# Editing a minibinder against an IS200/IS605 family transposase

A glutamate, set in a helix among leucines, an alanine and a valine, marked this site on an IS200/IS605 family transposase from the DPANN group. A helical minibinder of 89 residues was modelled against it. All structures and changes in binding described here came from computer prediction, with no laboratory measurement.

Target sequence: MANELRSSGHTVGETNLHLQFTPAYRRDIFVEPLARELTVAYIVQRAQEMRVNIAAIECGPDHVHLFVTDWKNWSIPILAGQLKAYSSRMMRKSHKELFVDKLYGKKFWSSGYFHRTVGAVTAATVKKYVAEGQKKHWVEFEQKKQKTLLNYSS

Starting binder: MTKKELREILLELLEEAVKNKDFDTLIEIIEVIYKNKELKKVVSRLGDVMILANAVFNKAITIEEFKELVNELFDSYEKIRKEREKKKK

Structure prediction before any mutation:
């Protein structure tokens, strides 16, 4: 259904959706690089299955920001719910050892999510975000010397 | 094996998986790299590569743009890593 609309025409004025998810109890599970990278990968995998594009992901020790495009064929609650449910299930099923010392129950994410709409994203913008986003983040970190820096290191 | 050789092999594996729309292989590559202490020192932020893969799948970029962007991404992370090592003095 959604793919037929996109293949038959172009959506003008498309906007990005900014989402934020937080681990249960705000545990800093993403300080572990493998937990961080796998969680990101499962979010992207589910987004692809939903025919939704992830333009960028910025991950801190205890939160993740998503910048999403091509999402308007889904309601925001369903989209957020699907991305959270799938990543939680895959992480708990196959990678529990990476966070069991910080999360003891069946919850991976806290309930709810943050969202807002932002300006449109193009293919050139995706290229820019991925190629430049990490450089800007480290420059800003060095200038501000923040302790809560999103964990992009490895 | 040198860092350059490892990056070249990794790029070939990533490219092949993306051409085949094989997310399971992409996920396995992440797991293998990050479970090995020596391999994870060579590359970082493979989750960002998944974003680029998704862009190819959605036809927002070509496979040739994917290869270029992944190389730029790896170069960027290497530069950041070297700068952090200098500042630990």
């Amino acid at each position: 259904m959604a793919n037929e609309l996109r293949s038959s025409g172009h959506t003008v004025g498309e906007t990005n959706l900014h989402l934020q998810f937080t681990p249960a109890y705000r545990r800093d599970i993403f300080v572990e690089p493998l937990a961080r990278e796998l969680t990101v990968a499962y979010i992207v995998q589910r987004a692809q299955e939903m025919r939704v594009n992830i333009a960028a992901i910025e991950c801190g020790p205890d939160h993740v920001h998503l910048f999403v495009t091509d999402w308007k064929n889904w309601s925001i609650p369903i989209l957020a719910g699907q991305l959270k449910a799938y990543s939680s299930r895959m992480m708990r099923k196959s990678h529990k050892e990476l966070f069991v010392d910080k999360l003891y129950g069946k919850k991976f994410w806290s309930s709810g999510y943050f969202h807002r709409t932002v300006g449109a994203v193009t293919a050139a913008t995706v290229k820019k975000y991925v190629a430049e986003g990490q450089k800007k983040h480290w420059v800003e970190f060095e200038q501000k010397k923040q302790k809560t820096l999103l964990n992009y290191s490895s | 094996m040198t860092k350059k050789e490892l990056r070249e092999i990794l790029l070939e594996l990533l490219e092949e998986a993306v051409k085949n729309k094989d997310f399971d292989t992409l996920i396995e590559i992440i797991e293998v790299i990050y479970k090995n202490k020596e391999l994870k020192k060579v590359v970082s932020r493979l989750g960002d590569v998944m974003i680029l893969a998704n862009a190819v799948f959605n036809k927002a970029i070509t496979i040739e743009e994917f290869k270029e962007l992944v190389n730029e991404l790896f170069d960027s992370y290497e530069k950041i890593r070297k700068e952090r090592e200098k500042k630990k003095k």

That glutamate, the target's E37, accepted hydrogen bonds from the backbone of binder residues L46 and G47. The binder's second helix lay along the target helix carrying E37, while its fourth reached the neighbouring strand around the target's N53 and I57. The starting design served as the first lead, and each candidate was made from the current lead and compared with it.

## I30K

With I30K, predicted affinity fell sharply. The binder's isoleucine, in helix 2, had rested against the target's E37 and L38, whereas the lysine candidate could not be placed reliably. Pairing with the glutamate might seem attractive, but the cost of burying a charge beside leucine probably dominated.

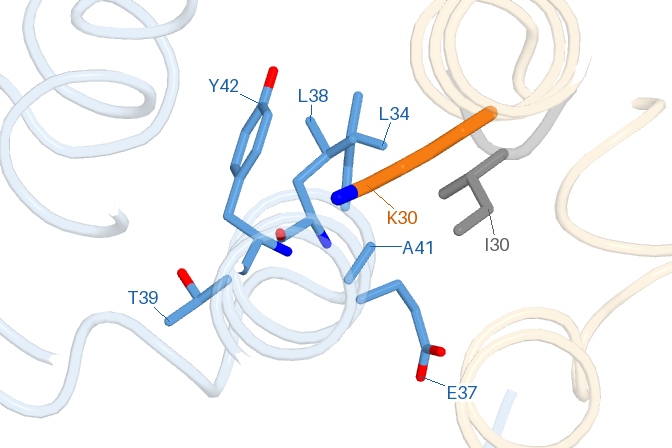
I30K overlaid on the lead's pose near target E37, L38 and A41, with the old side chain gray, the new one orange and target residues blue. Each close-up shows one of several predicted models, with close polar atoms joined by dashes; only those that persist from model to model count as bonds in the text.

## I30Y

I30Y underperformed badly in silico. The tyrosine found no lasting partner, and the binder shifted, bringing its L46 against the target's E37 and A41 while its K35 left the target's L34. A rigid ring was probably too bulky for this spot.

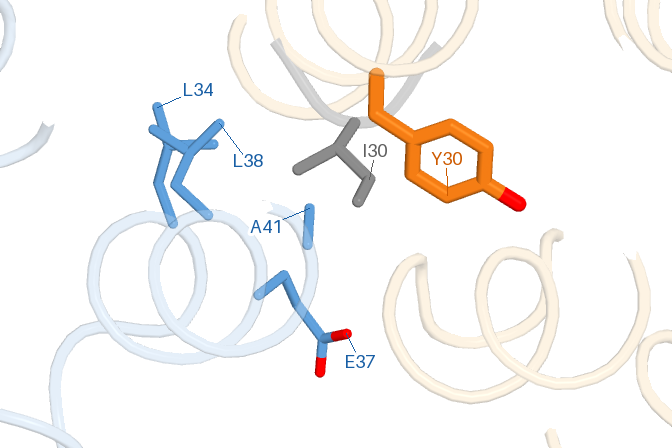
I30Y beside target L34, E37, L38 and A41.

## R45T/A60G

A steep fall in predicted affinity followed R45T/A60G. The binder's R45 had hydrogen-bonded to the target's Q134, while A60 had no stable contact. The candidate's placement was uncertain. Losing that bond or loosening a loop with glycine could each have contributed.

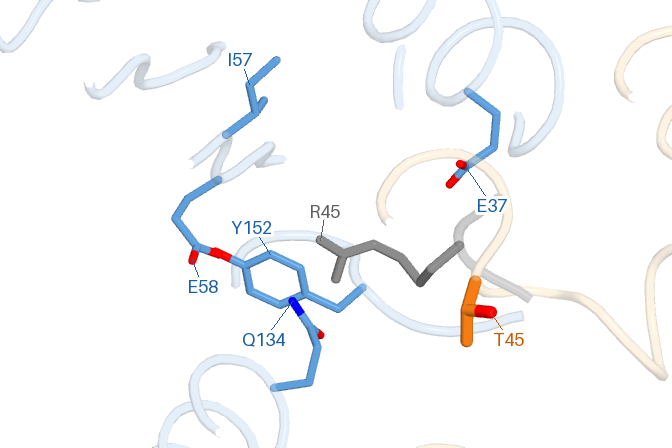
R45T overlaid on the lead's pose near target E37, E58 and Q134.

## Y34R/L52K/N54M/A60D

This candidate also underperformed by a wide margin in silico. The binder's Y34 had covered the target's P33, L34 and E37, and its N54 had touched V44 and hydrogen-bonded to N53. Binder L52 and A60 had lacked regular partners. No dependable binding arrangement emerged, and blame could not be divided among the edits.

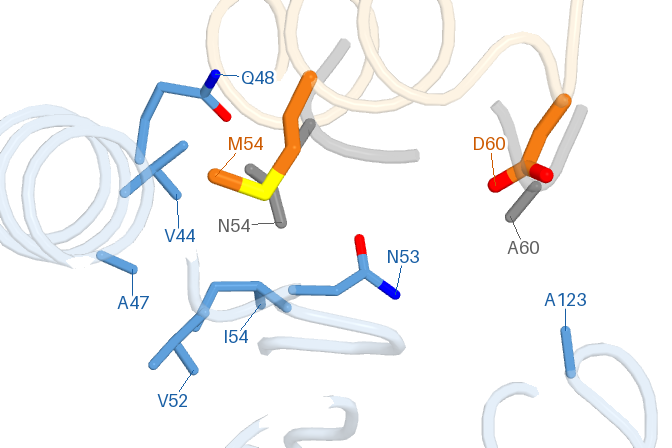
N54M and A60D with target V44, Q48, N53 and I54.

## F23L/I30E/M50F/L52E

Predicted affinity dropped heavily with F23L/I30E/M50F/L52E. The binder's F23 had leaned on the target's V44, Q45 and Q48, and its M50 on A41 and V44. Both were reshaped, while glutamates replaced binder L52 and I30, the latter risking repulsion from the target's E37. The model could not settle on a placement, and no single cause was isolated.

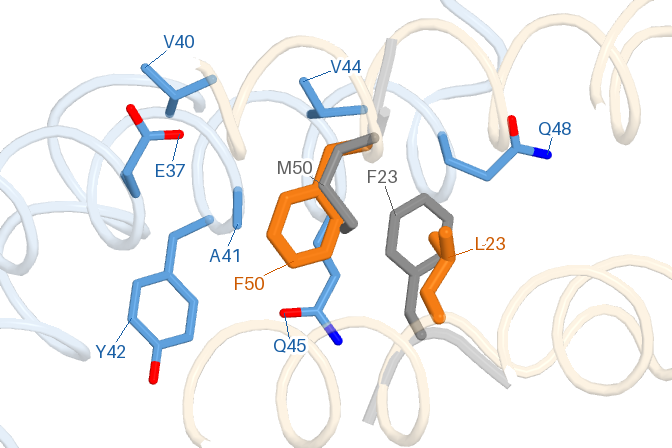
F23L and M50F overlaid on the lead's pose near target A41, V44, Q45 and Q48.

## I51V/S76K

I51V/S76K outperformed the starting design in silico and became the current lead. In helix 4, the smaller valine kept the target's I54 and I57 but gave up A56. Binder position 76, in helix 5, made no consistent contact before or after. The binder's I27 and I30 also lost touch with the target's A41 and E37, respectively, so the contacts did not explain the gain.

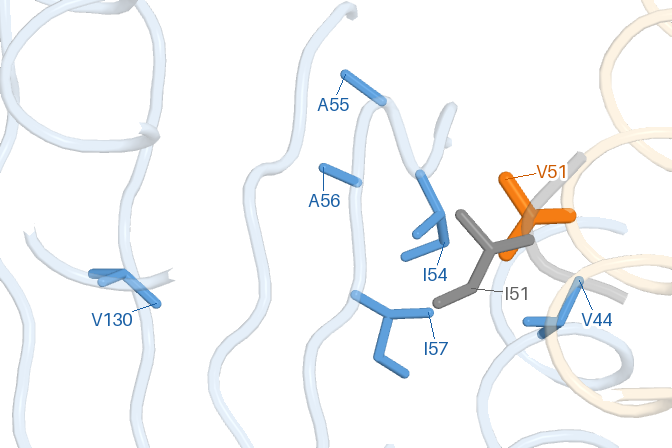
I51V facing target I54, A56 and I57.

## I27L/N58Q

I27L/N58Q lowered predicted affinity. Leucine preserved the contact with the target's Y42, but the longer glutamine only grazed the target's N53, to which the binder's N58 had hydrogen-bonded. The binder shifted, and a bond between its D24 and the target's Q45 also disappeared. These polar losses may have explained the decline.

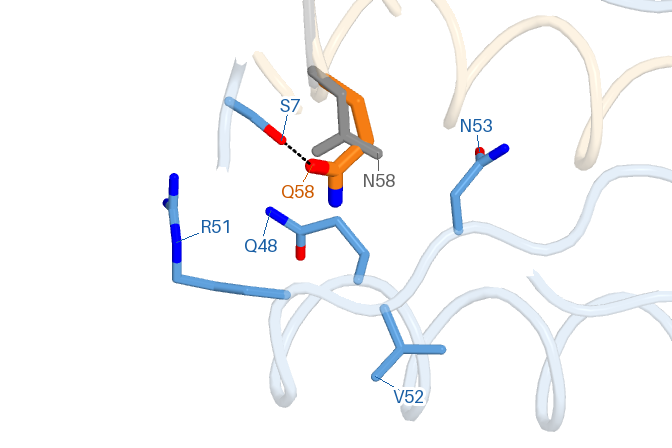
N58Q near target Q48, V52 and N53, with the old binder overlaid on the new pose.

## G47I

The G47I candidate underperformed in silico. Isoleucine retained the backbone bond to the target's E37 and added contacts with its R36, V40 and I57. However, the binder moved and its D24 lost the target's Q45, though its Y34 gained a bond to E37. The branched side chain may have fitted only at the expense of seating elsewhere.

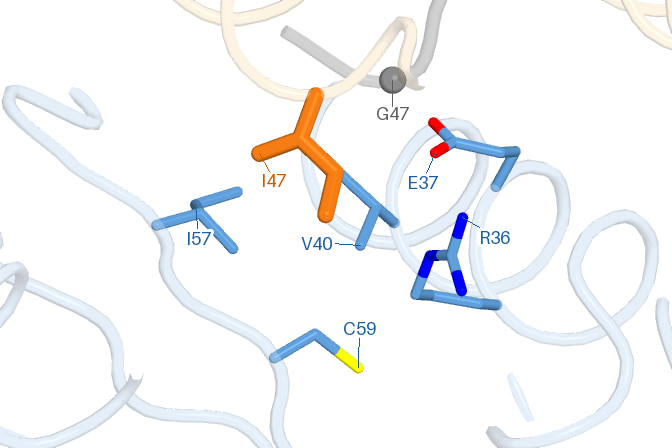
G47I among target R36, E37, V40 and I57.

## G47Q

G47Q left predicted affinity about level, and the current lead stayed. The binder adopted a different pose, in which position 47 lost its backbone bond to the target's E37 and found no lasting replacement. The tie therefore did not show that glutamine fitted the original site.

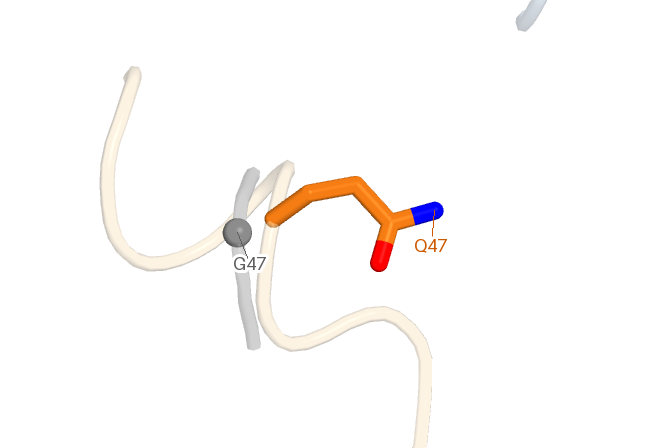
G47Q with the old binder overlaid on the new pose and no target residue close enough to draw.

## F23H/L46Y

Predicted affinity fell for F23H/L46Y. The binder docked differently, with histidine lacking phenylalanine's contacts to the target's V44, Q45 and Q48, and tyrosine lacking the backbone bond to E37. Either a more polar ring at 23 or added bulk at 46 could have been responsible.

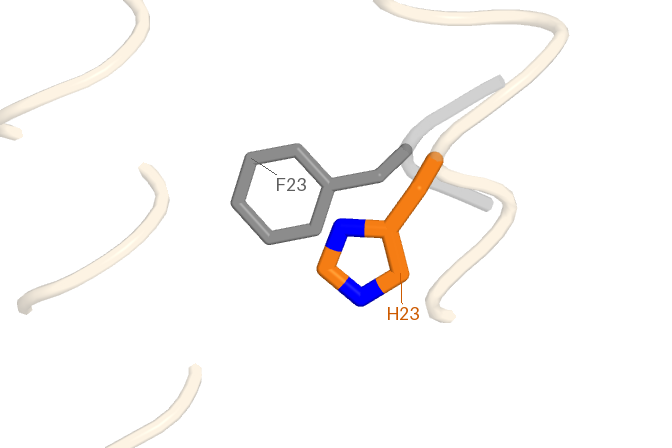
F23H with the old binder overlaid on the new pose and no target residue within drawing range.

## N54Q

N54Q raised predicted affinity and was carried forward. Asparagine in helix 4 had touched the target's V44 and bonded to N53. Glutamine, longer by a methylene, stayed against both and hydrogen-bonded to the target's Q48 and the backbone of its V52 and I54. The binder's N58 also gained a bond to Q48, although its V51 lost the target's I57. The extra reach apparently let the amide satisfy exposed backbone groups along the strand.

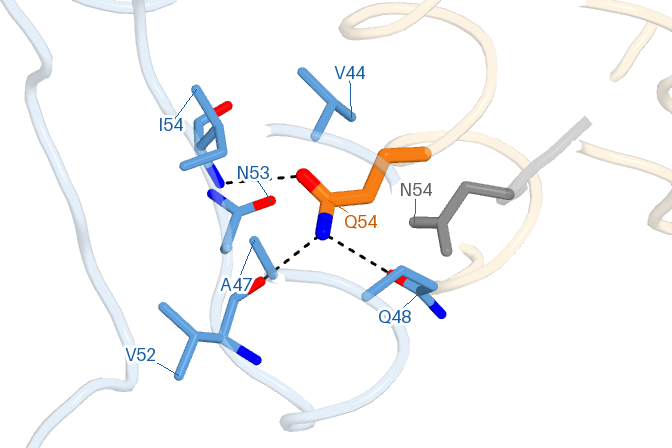
N54Q with target V44, Q48, V52, N53 and I54.

## E31I/L46M/D48N/A60K

In silico, E31I/L46M/D48N/A60K outperformed the current lead and replaced it. Isoleucine kept glutamate's contacts with the target's L38 and H95, trading a hydrogen bond to H95 for a nonpolar surface. The binder's M46 preserved the backbone bond to E37, and its N48 removed a negative charge on the fringe of that glutamate. Binder K60 formed a salt bridge with the target's D70.

The pose shifted, returning binder V51 to the target's I57, while binder R45 lost a salt bridge to the target's E58 and approached the like-charged R36. No edit could be credited alone.

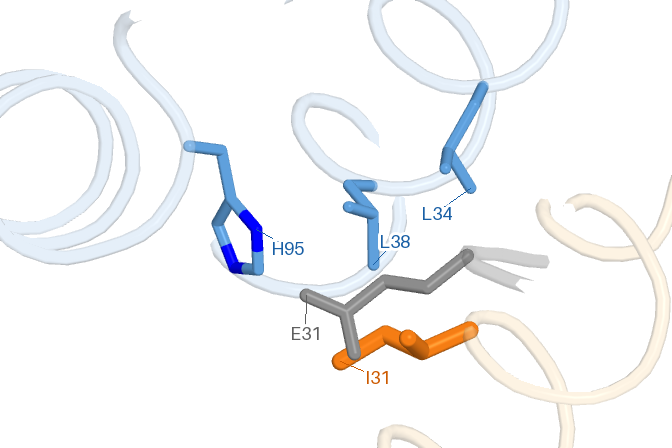
E31I beside target L34, L38 and H95.

## R45K/V51D

R45K/V51D sent predicted affinity far down. In a different pose, lysine no longer neighboured the target's R36, and aspartate merely brushed its I57, where valine had nestled against I54 and I57. A carboxylate facing isoleucines was the likelier culprit, though it was not tested alone.

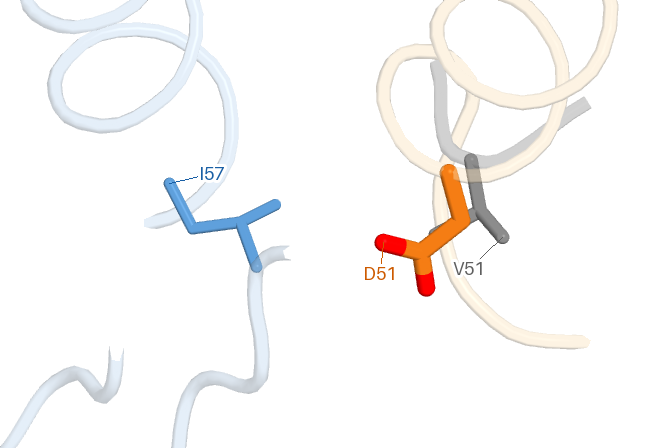
V51D near target I57, with the old binder overlaid on the new pose.

## I30M

I30M roughly matched the current lead in silico and was not kept. With a shift in pose, methionine reached the target's E37 and A41 as well as L38, which isoleucine already touched. Unlike lysine or tyrosine, a flexible nonpolar chain seemed acceptable here, but the wider contact brought no advantage.

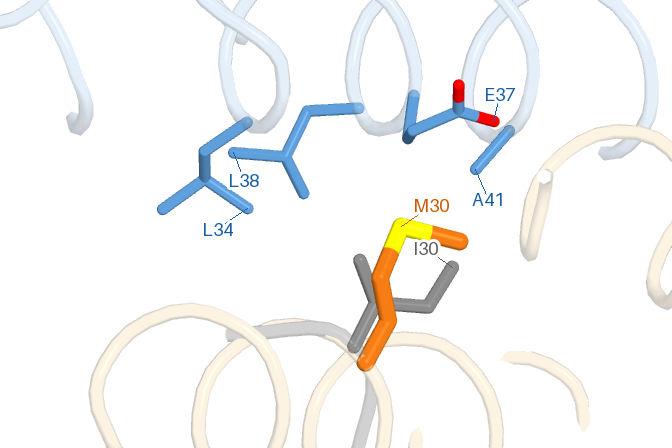
I30M beside target E37, L38 and A41.

## I27H/R45E/N58D/I61R

Predicted affinity plunged with I27H/R45E/N58D/I61R. Histidine kept the target's Y42 and Q45 and added a bond to Q45, but aspartate lost asparagine's bonds to Q48 and N53. Binder E45 skimmed the like-charged target E37, and position 61 remained without a partner. As the binder shifted, its F23 lost the target's V44 and its D24 lost Q45. The scattered losses probably outweighed the new bond.

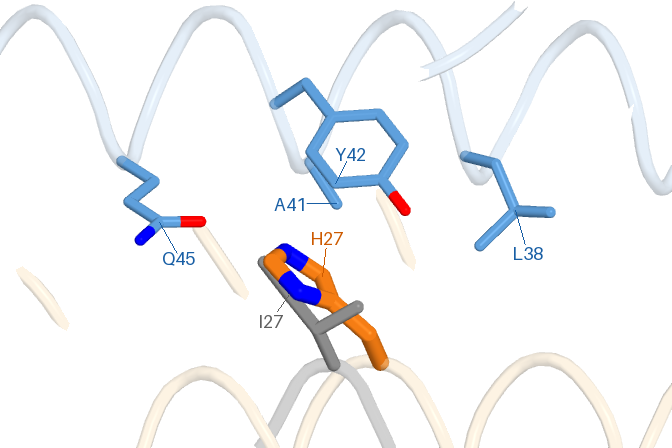
I27H near target L38, Y42 and Q45.

## The resulting design and the target's preferences

The best design carried E31I/L46M/D48N/I51V/N54Q/A60K/S76K. It far outperformed the start in silico, with a confidently modelled interface.

Final binder: MTKKELREILLELLEEAVKNKDFDTLIEIIIVIYKNKELKKVVSRMGNVMVLAQAVFNKKITIEEFKELVNELFDKYEKIRKEREKKKK

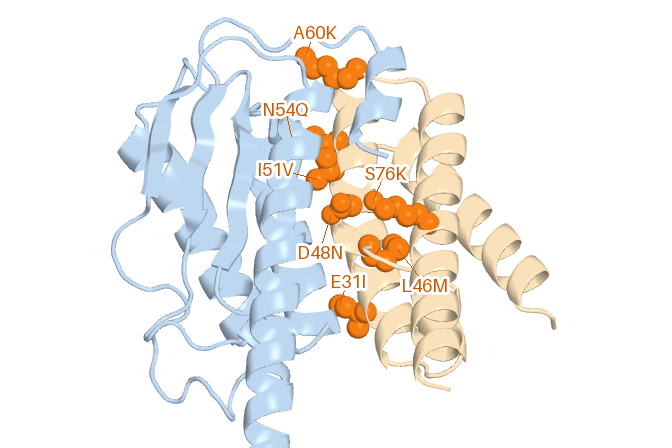
The final complex, with the target pale blue, the binder pale orange and side chains that differ from the start as orange spheres.

Along the target's helix, the predictions favored a largely nonpolar binder face: F23 and M50 over target V44, I27 over Y42, Y34 over P33 and L34, and I31 against L38 and H95. Binder position 30 suited isoleucine or methionine. The backbone at binder positions 46 and 47 met the target's E37, and neither replacement for G47 improved on it.

At the strand, they favored a compact hydrophobic residue at binder position 51, against target I54 and I57, and amides of suitable length. The clearest single gain came from binder Q54 reaching the strand's backbone, with N58 bonding to target Q48 and N53 alongside. Binder D24 and K60 added polar links to target Q45 and D70, though their separate worth was untested.

The predictions argued against charge or a bulky ring at binder position 30 and against isoleucine at 47. Less certainly, since those edits came in groups, they disfavored an acid at 51 and replacing F23 or N58.